# Editing a nanobody against a Sporosarcina DUF1033 family protein

The target is a DUF1033 family protein from Sporosarcina: MYEVIYMKADYEPWWMFEGWEEMVRLRQSFEELEEAIAFANSIMDEMRGCFSKEKTRKEAFTAFWNPGESTYCDGCDDDMQLYHGVFMLHDKKPFCFVKEK

The starting binder is a nanobody (VHH): QWQLVESGGGLVQAGGSLRLSCTASGFSRPPKIMGWYRQTAGNEREWVAWIRYGGGARYADSVKGRFTISRDNAKNTVYLQMNSLKPEDTAVYYCAAIQYPKGTGESTEYWGQGTPVTVSS

Predicted structure:
Amino acid sequence: MYEVIYMKADYEPWWMFEGWEEMVRLRQSFEELEEAIAFANSIMDEMRGCFSKEKTRKEAFTAFWNPGESTYCDGCDDDMQLYHGVFMLHDKKPFCFVKEK
Amino acid sequence: QWQLVESGGGLVQAGGSLRLSCTASGFSRPPKIMGWYRQTAGNEREWVAWIRYGGGARYADSVKGRFTISRDNAKNTVYLQMNSLKPEDTAVYYCAAIQYPKGTGESTEYWGQGTPVTVSS
């Protein structure tokens, strides 16, 4: 089973810190890889229309952000940059579907 | 000038324990993420554990259940408690810090000098 994940957090998706599941904004399941890839790419294209910065790590995780979109961290006494993360899981494990250039 | 100072390495028998420490200083803001990599001779560095400022952690599969990372934000210090050590844990352990300068959202990675750990069989 393939899952496409969109998460919004004050860290990039490739860190996958404990509790990352609470930051998930969209999680869509697919039986077929091609359907999952098509859906993931449609989200990626939408993100490219909205955000000026993009970075991919480990051929699996992509972060999108606009510098200055932030949230205040009381425990840090600082503003924290927000990242919009897109990645895919296959059987609950990160799946490499993005080639780095 | 920034610094990452590691301590706690040494020689230990298999099945034993060690506690590594790393203190960060000279950063204008506390590093958002701190953690540990390790390197054996002839190999690339491998990540071991990361911890965010707020306490969330992540571990490499090879150490999960045996190693625990923790952070004292007041001292800007990260700890790695290593239990049930195996000979394959023998490596130089490097402290690392990830800082996010204001204005870009891009991160910069900083490394300590490394502290050797040897686990004898």

The site on the target combines an aromatic patch, Trp15 and Phe17, with the acidic residues Asp10, Glu12 and Asp78. Binder Ile33, Trp50 and Ile98 cover the patch, while Arg29, Arg52, Tyr100 and Lys102 engage the acids. CDR3 also reaches target Trp65 and Tyr83.

All structures and effects here come from computation, not laboratory measurement. Numbering runs sequentially along each chain rather than following an antibody scheme. Each design is compared with the parent sequence, meaning the best one so far.

## Ile51→Phe and Lys102→Asn

With Ile51→Phe in CDR2 and Lys102→Asn in CDR3, predicted binding is about the same, so neither is kept. Either residue at 51 only grazes target Phe17. Asn102 gives up the salt bridge to target Asp78, and binder Tyr100 loses its contacts with target Trp15 and Tyr83. The contacts don't explain why this costs so little.

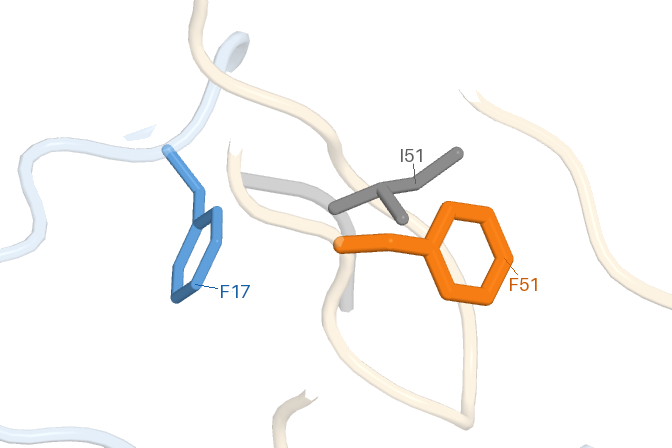
Ile51→Phe beside target Phe17, with the old side chain gray, the new one orange and target residues blue. Here and below, any dashes link polar atoms that lie close in one sampled model; only those that persist from model to model count as bonds in the text.

## Ile33→Val and Gly105→Ile

The design combining Ile33→Val and Gly105→Ile is predicted to bind far more weakly. In the parent sequence, Ile33 rests on target Trp15 and Phe17, and Gly105 makes a backbone hydrogen bond to target Tyr83. The edited binder cannot be placed reliably, so lost packing in CDR1 and crowding in CDR3 are only guesses.

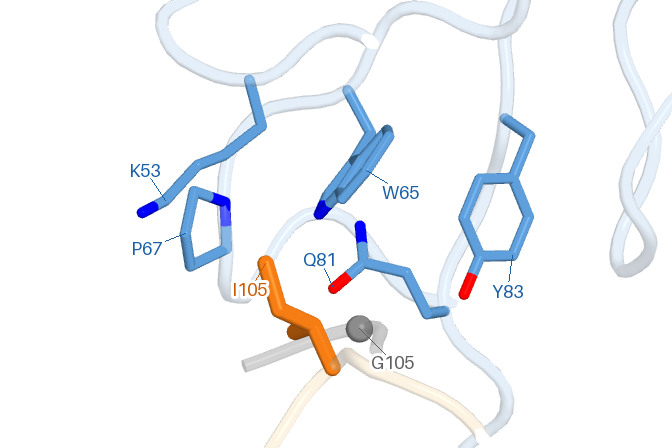
Gly105→Ile among target Lys53, Trp65, Pro67, Gln81 and Tyr83.

## Arg52→His

Arg52→His in CDR2 makes predicted binding stronger and enters the parent sequence. The salt bridge to target Asp10 becomes a hydrogen bond, while packing against target Tyr11 and Phe17 remains. Binder Tyr53 now hydrogen-bonds to Asp10 too and contacts target Cys73, and binder Arg29 reaches the backbone of target Asp79. The compact ring may let its neighbors settle closer.

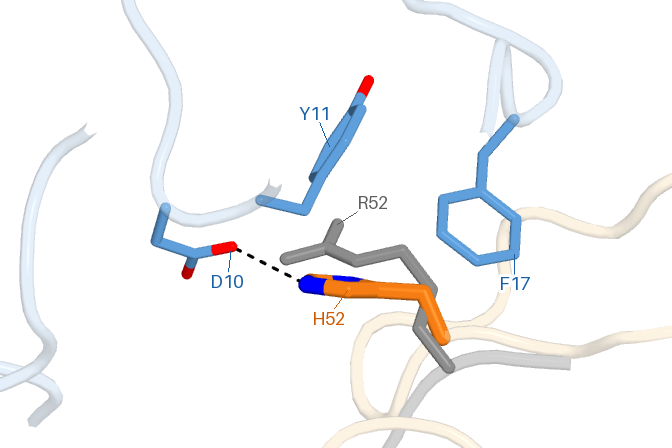
Arg52→His with target Asp10, Tyr11 and Phe17.

## Ile33→Tyr and Ala57→Arg

After Ile33→Tyr and Ala57→Arg, computed binding goes down sharply. Binder Arg57 keeps the main-chain hydrogen bond to target Glu18, and Tyr33 adds contact with target Tyr11 and hydrogen bonds to target Glu12 and Trp15. However, binder Trp50 comes off target Phe17, and His52 shifts its bond to the backbone of target Asp10. The bulky tyrosine may displace its neighbors, though neither edit is isolated.

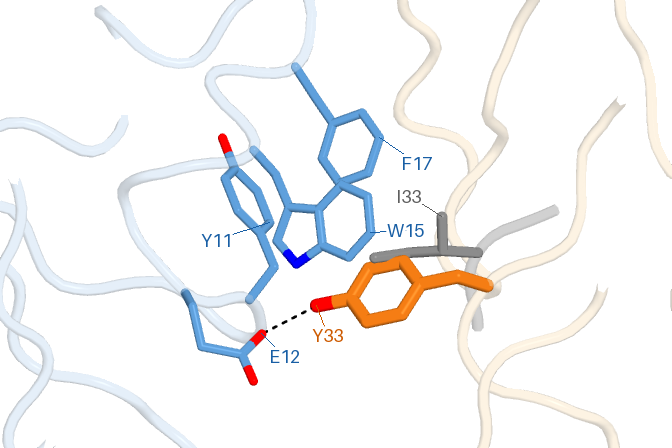
Ile33→Tyr with target Tyr11, Glu12, Trp15 and Phe17.

## Ile33→Val, Arg58→Lys and Lys102→Gln

Together, Ile33→Val, Arg58→Lys and Lys102→Gln leave predicted binding much weaker. Val33 still meets the aromatic patch, but lysine at binder position 58 fails to reproduce arginine's hydrogen bonds to the backbone of target Trp14 and Trp15. Neutral Gln102 also forfeits the salt bridge to target Asp78. Any of these edits could contribute.

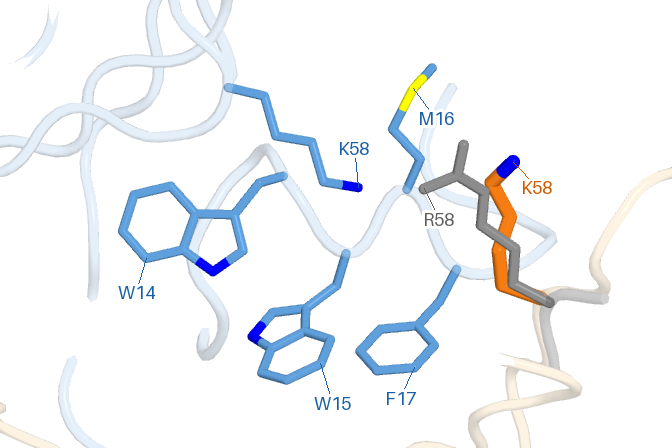
Binder Arg58→Lys with target Trp14, Trp15, Met16, Phe17 and Lys58.

## Arg29→Lys and Gly103→Ala

Arg29→Lys with Gly103→Ala leaves computed binding essentially level, and the parent sequence stands. Lys29 lies against target Asp78 without arginine's salt bridge or its bond to the target Asp79 backbone. Ala103, like glycine, only brushes target Pro67. A new salt bridge from binder Glu106 to target Lys53 may offset the losses.

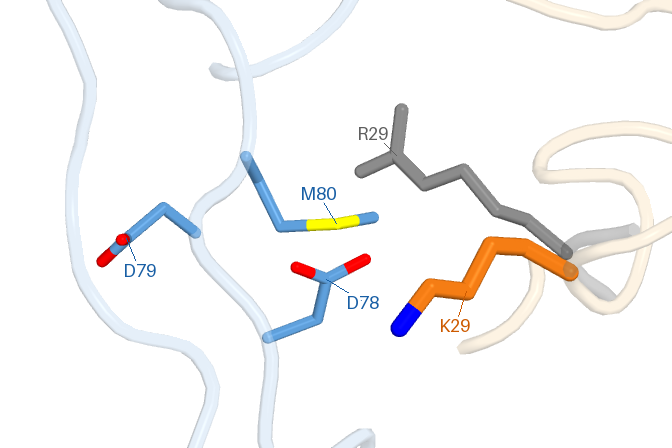
Arg29→Lys near target Asp78, Asp79 and Met80.

## Tyr100→Phe

With Tyr100→Phe alone, the nanobody is predicted to bind far more weakly. The CDR3 ring still sits against target Glu12 and Tyr83, but the hydrogen bonds to target Glu12 and Trp15 vanish. Since the edit removes only a hydroxyl, those bonds very likely anchor this part of the interface.

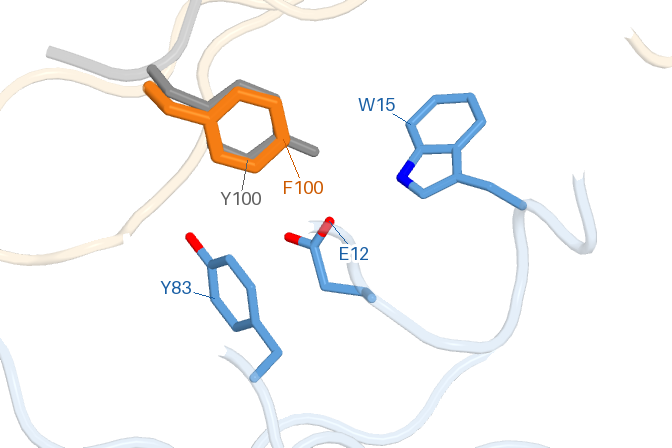
Tyr100→Phe with target Glu12, Trp15 and Tyr83.

## Trp50→Ile, Gly56→Asp and Ser107→Glu

The design with Trp50→Ile, Gly56→Asp and Ser107→Glu is predicted to bind more tightly, and all three edits carry forward. Ile50 preserves contact with target Trp15 and Phe17, while Asp56 stays peripheral. Glu107 forms salt bridges to target Lys55 and Arg57 that serine could not make, despite lying near the like-charged target Glu12. That pairing is a plausible source of the gain, but the edits are not tested separately.

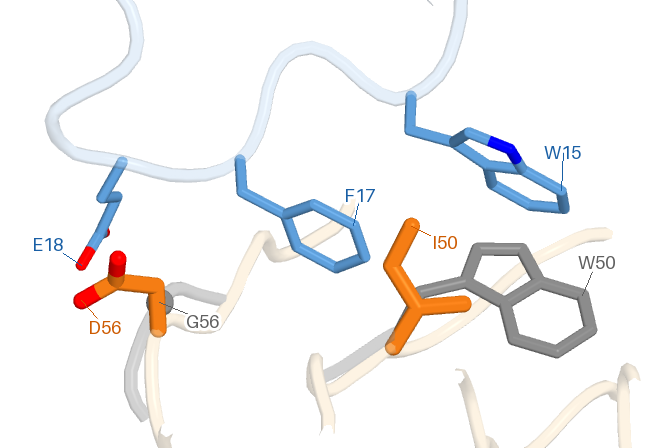
Trp50→Ile and Gly56→Asp near target Trp15, Phe17 and Glu18.

## Pro30→Arg

Pro30→Arg in CDR1 hardly changes predicted binding, so the parent sequence stays. Proline has no lasting target contact, and arginine only skims target Cys76. Binder Arg29 regains its bond to the target Asp79 backbone, perhaps balancing the links lost from binder Arg58 to target Trp14 and from Lys102 to target Asp78.

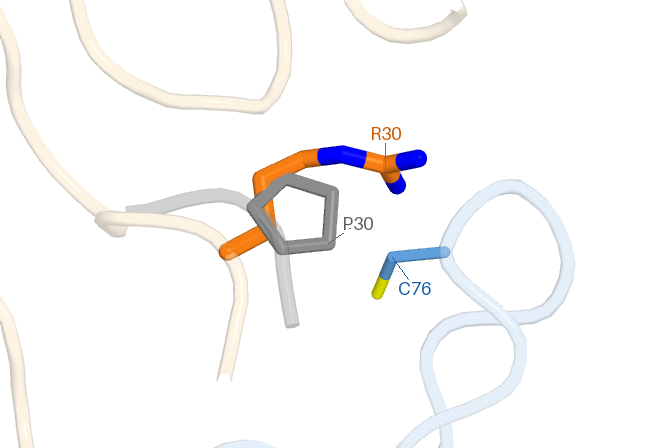
Pro30→Arg beside target Cys76.

## Arg29→Asn

With Arg29→Asn, computed binding goes down. Arginine forms a salt bridge with target Asp78, whereas the shorter, neutral asparagine scarcely reaches it or target Cys76. Given that lysine is tolerated in an earlier paired design, a long, positive side chain seems to suit this spot.

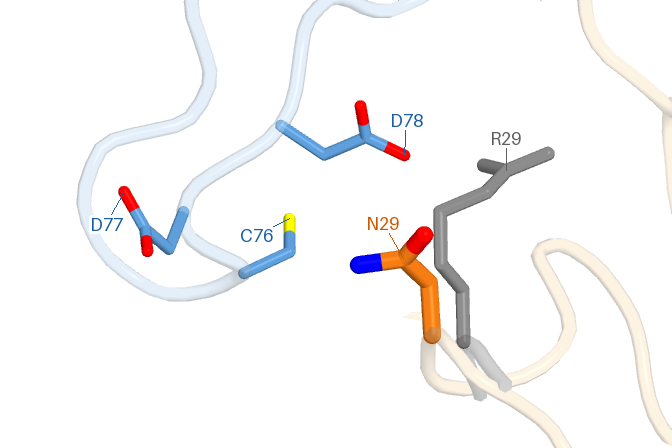
Arg29→Asn near target Cys76, Asp77 and Asp78.

## Pro30→Arg and Ala57→Val

Pairing Pro30→Arg with Ala57→Val gives roughly unchanged predicted binding, and the pair is not adopted. Arg30 again makes only glancing contact with target Cys76. Val57 retains alanine's hydrogen bond to target Glu18, which joins the backbones and needs no particular side-chain chemistry.

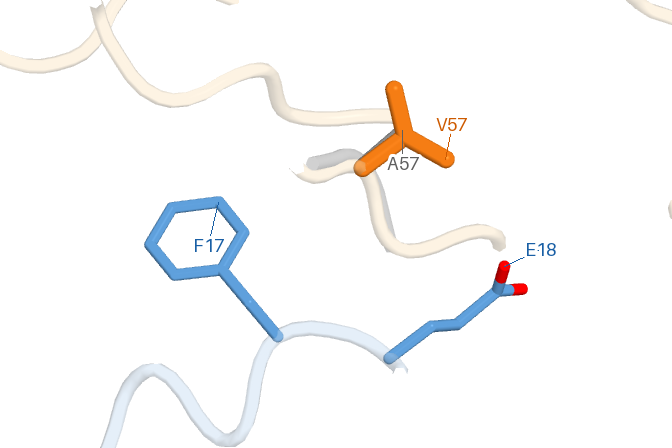
Ala57→Val beside target Phe17 and Glu18.

## Ala57→Ser

Under Ala57→Ser, computed binding holds about steady, leaving the parent sequence as it is. The main-chain bond to target Glu18 persists, and the hydroxyl finds no target partner. Binder Asp56 gains contact with target Phe17, while Arg58 loses its bond to target Trp14.

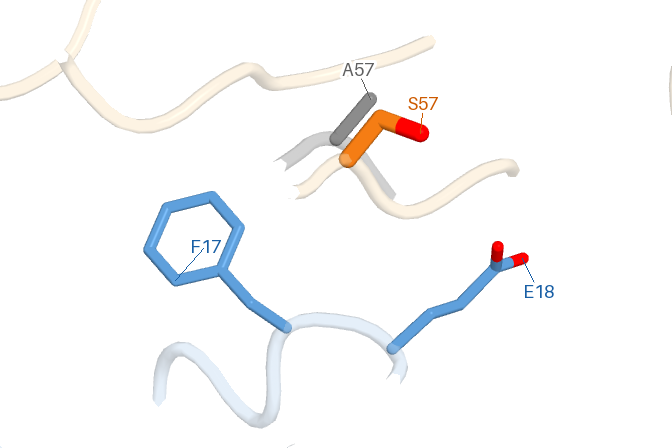
Ala57→Ser beside target Phe17 and Glu18.

## Tyr53→Trp, Arg58→Ser and Gly103→Phe

For Tyr53→Trp, Arg58→Ser and Gly103→Phe together, predicted binding is weaker. Trp53 still covers target Cys73, Gly75 and Cys76 but lacks tyrosine's hydrogen bond to the Gly75 backbone. Ser58 holds target Trp15 and Phe17 while letting go of Trp14 and Met16. New contact between Phe103 and target Gly68 apparently fails to compensate, though each edit's share is unknown.

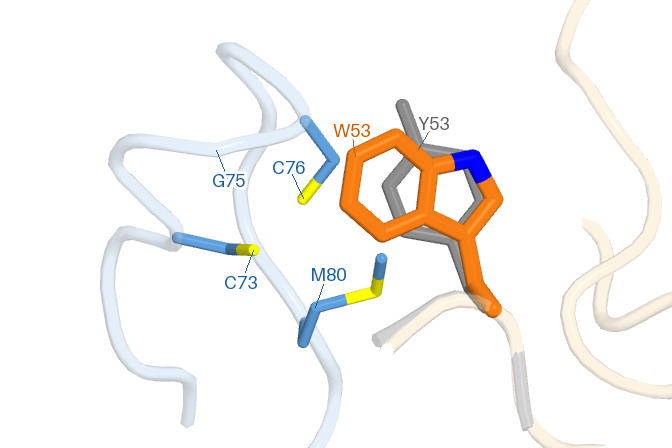
Tyr53→Trp with target Cys73, Gly75, Cys76 and Met80.

## Ile33→Met and Gly105→Trp

Ile33→Met plus Gly105→Trp sends computed binding down steeply. Met33 stays on the aromatic patch, and Trp105 keeps the backbone bond to target Tyr83 while adding contact with target Pro67 and Gln81. Yet binder Tyr100 loses its hydrogen bond to target Trp15 and its packing against Tyr83. Either edit may be unsettling that anchor.

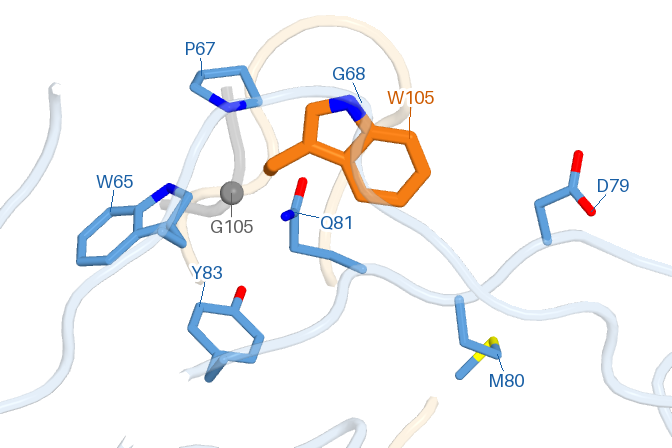
Gly105→Trp among target residues including Trp65, Pro67, Gln81 and Tyr83.

## Ile33→Leu

The Ile33→Leu design is predicted to bind more weakly. Leucine contacts target Trp15 and Phe17 as isoleucine does. Binder Arg58 loses its bond to target Trp14, but that also happens in designs with unchanged predicted binding. Because the two residues are isomers, shape is the likelier explanation.

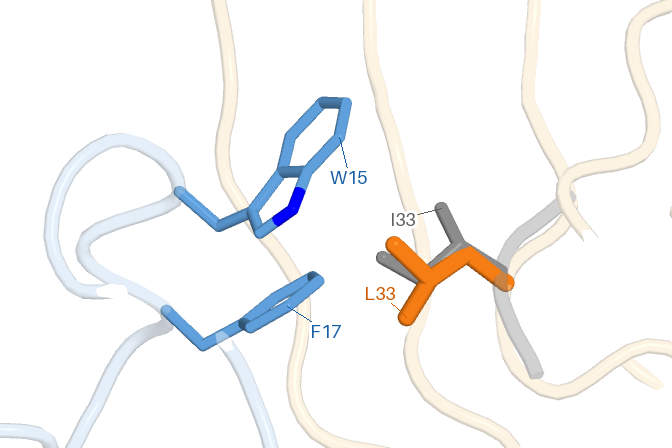
Ile33→Leu against target Trp15 and Phe17.

## Thr104→Met

With Thr104→Met in CDR3, predicted binding is weaker. Threonine makes a backbone hydrogen bond to target Trp65, while methionine is left with only faint contact there. The β-branched threonine may help hold the loop in position for that bond.

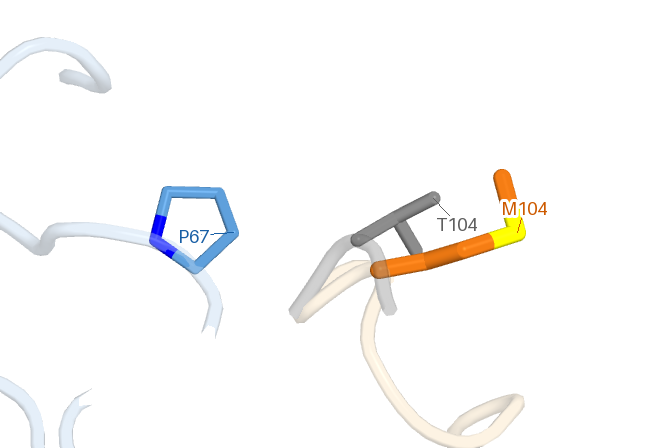
Thr104→Met near target Pro67.

## Ile50→Val, Tyr100→Arg and Glu107→Asp

Combining Ile50→Val, Tyr100→Arg and Glu107→Asp makes predicted binding far weaker. Val50 still meets the aromatic patch, but Arg100 keeps none of tyrosine's contacts with target Glu12, Trp15 and Tyr83. The shorter Asp107 loses the salt bridges to target Lys55 and Arg57 while staying near Glu12. The earlier Tyr100→Phe result suggests that losing tyrosine could explain much of the drop.

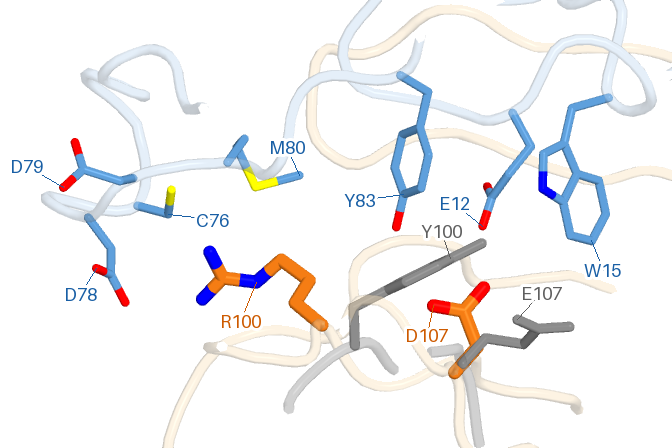
Tyr100→Arg and Glu107→Asp with target residues including Glu12, Trp15, Asp78 and Tyr83.

## Pro30→Arg and Gly103→Ser

With Pro30→Arg and Gly103→Ser, computed binding goes up, and both edits are kept. Arg30 now rests against target Cys76, while Ser103 only grazes target Pro67. Binder Lys32 gains a hydrogen bond to the target Gln81 backbone, and Tyr53 gains contact with target Asp10. Binder Glu106 pairs with target Lys53 as Glu107 releases target Lys55. Since Pro30→Arg alone is neutral, serine or the combination probably matters, perhaps by adjusting the loops.

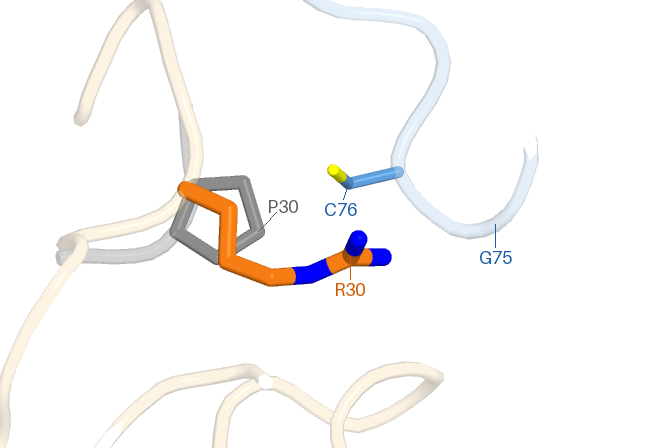
Pro30→Arg beside target Gly75 and Cys76.

## What this target wants from a binder

The best design carries Pro30→Arg, Trp50→Ile, Arg52→His, Gly56→Asp, Gly103→Ser and Ser107→Glu: QWQLVESGGGLVQAGGSLRLSCTASGFSRRPKIMGWYRQTAGNEREWVAIIHYGGDARYADSVKGRFTISRDNAKNTVYLQMNSLKPEDTAVYYCAAIQYPKSTGEETEYWGQGTPVTVSS

It is predicted to bind far more tightly than the starting nanobody, and its interface is modelled with confidence.

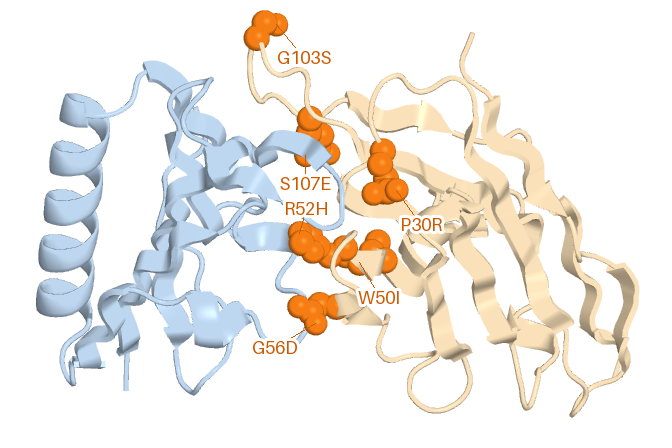
The whole final complex, with the target pale blue, the binder pale orange and side chains that differ from the start as orange spheres.

The predictions favor closely fitted hydrophobic side chains over target Trp15 and Phe17, supplied here by binder Ile33, Ile50 and Ile98. Every design replacing Ile33 fares worse, although only leucine is tested alone. Beside this patch, they favor Tyr100 with its hydroxyl, and histidine over arginine at binder position 52.

Around that core, they favor complementary charge: a long, positive residue at binder position 29 facing target Asp78, and probably glutamates at 106 and 107 facing target Lys53 and Arg57. Binder Thr104 is worth keeping, as are Tyr53, Arg58 and Gly105 on the weaker evidence of combined edits. Arg30 and Ser103 help as a pair, and binder position 57 accepts alanine, serine or valine.

They argue against removing the hydrogen bonds of Tyr100 or adding bulk at binder positions 33 and 105, where designs gain contacts yet have much weaker predicted binding.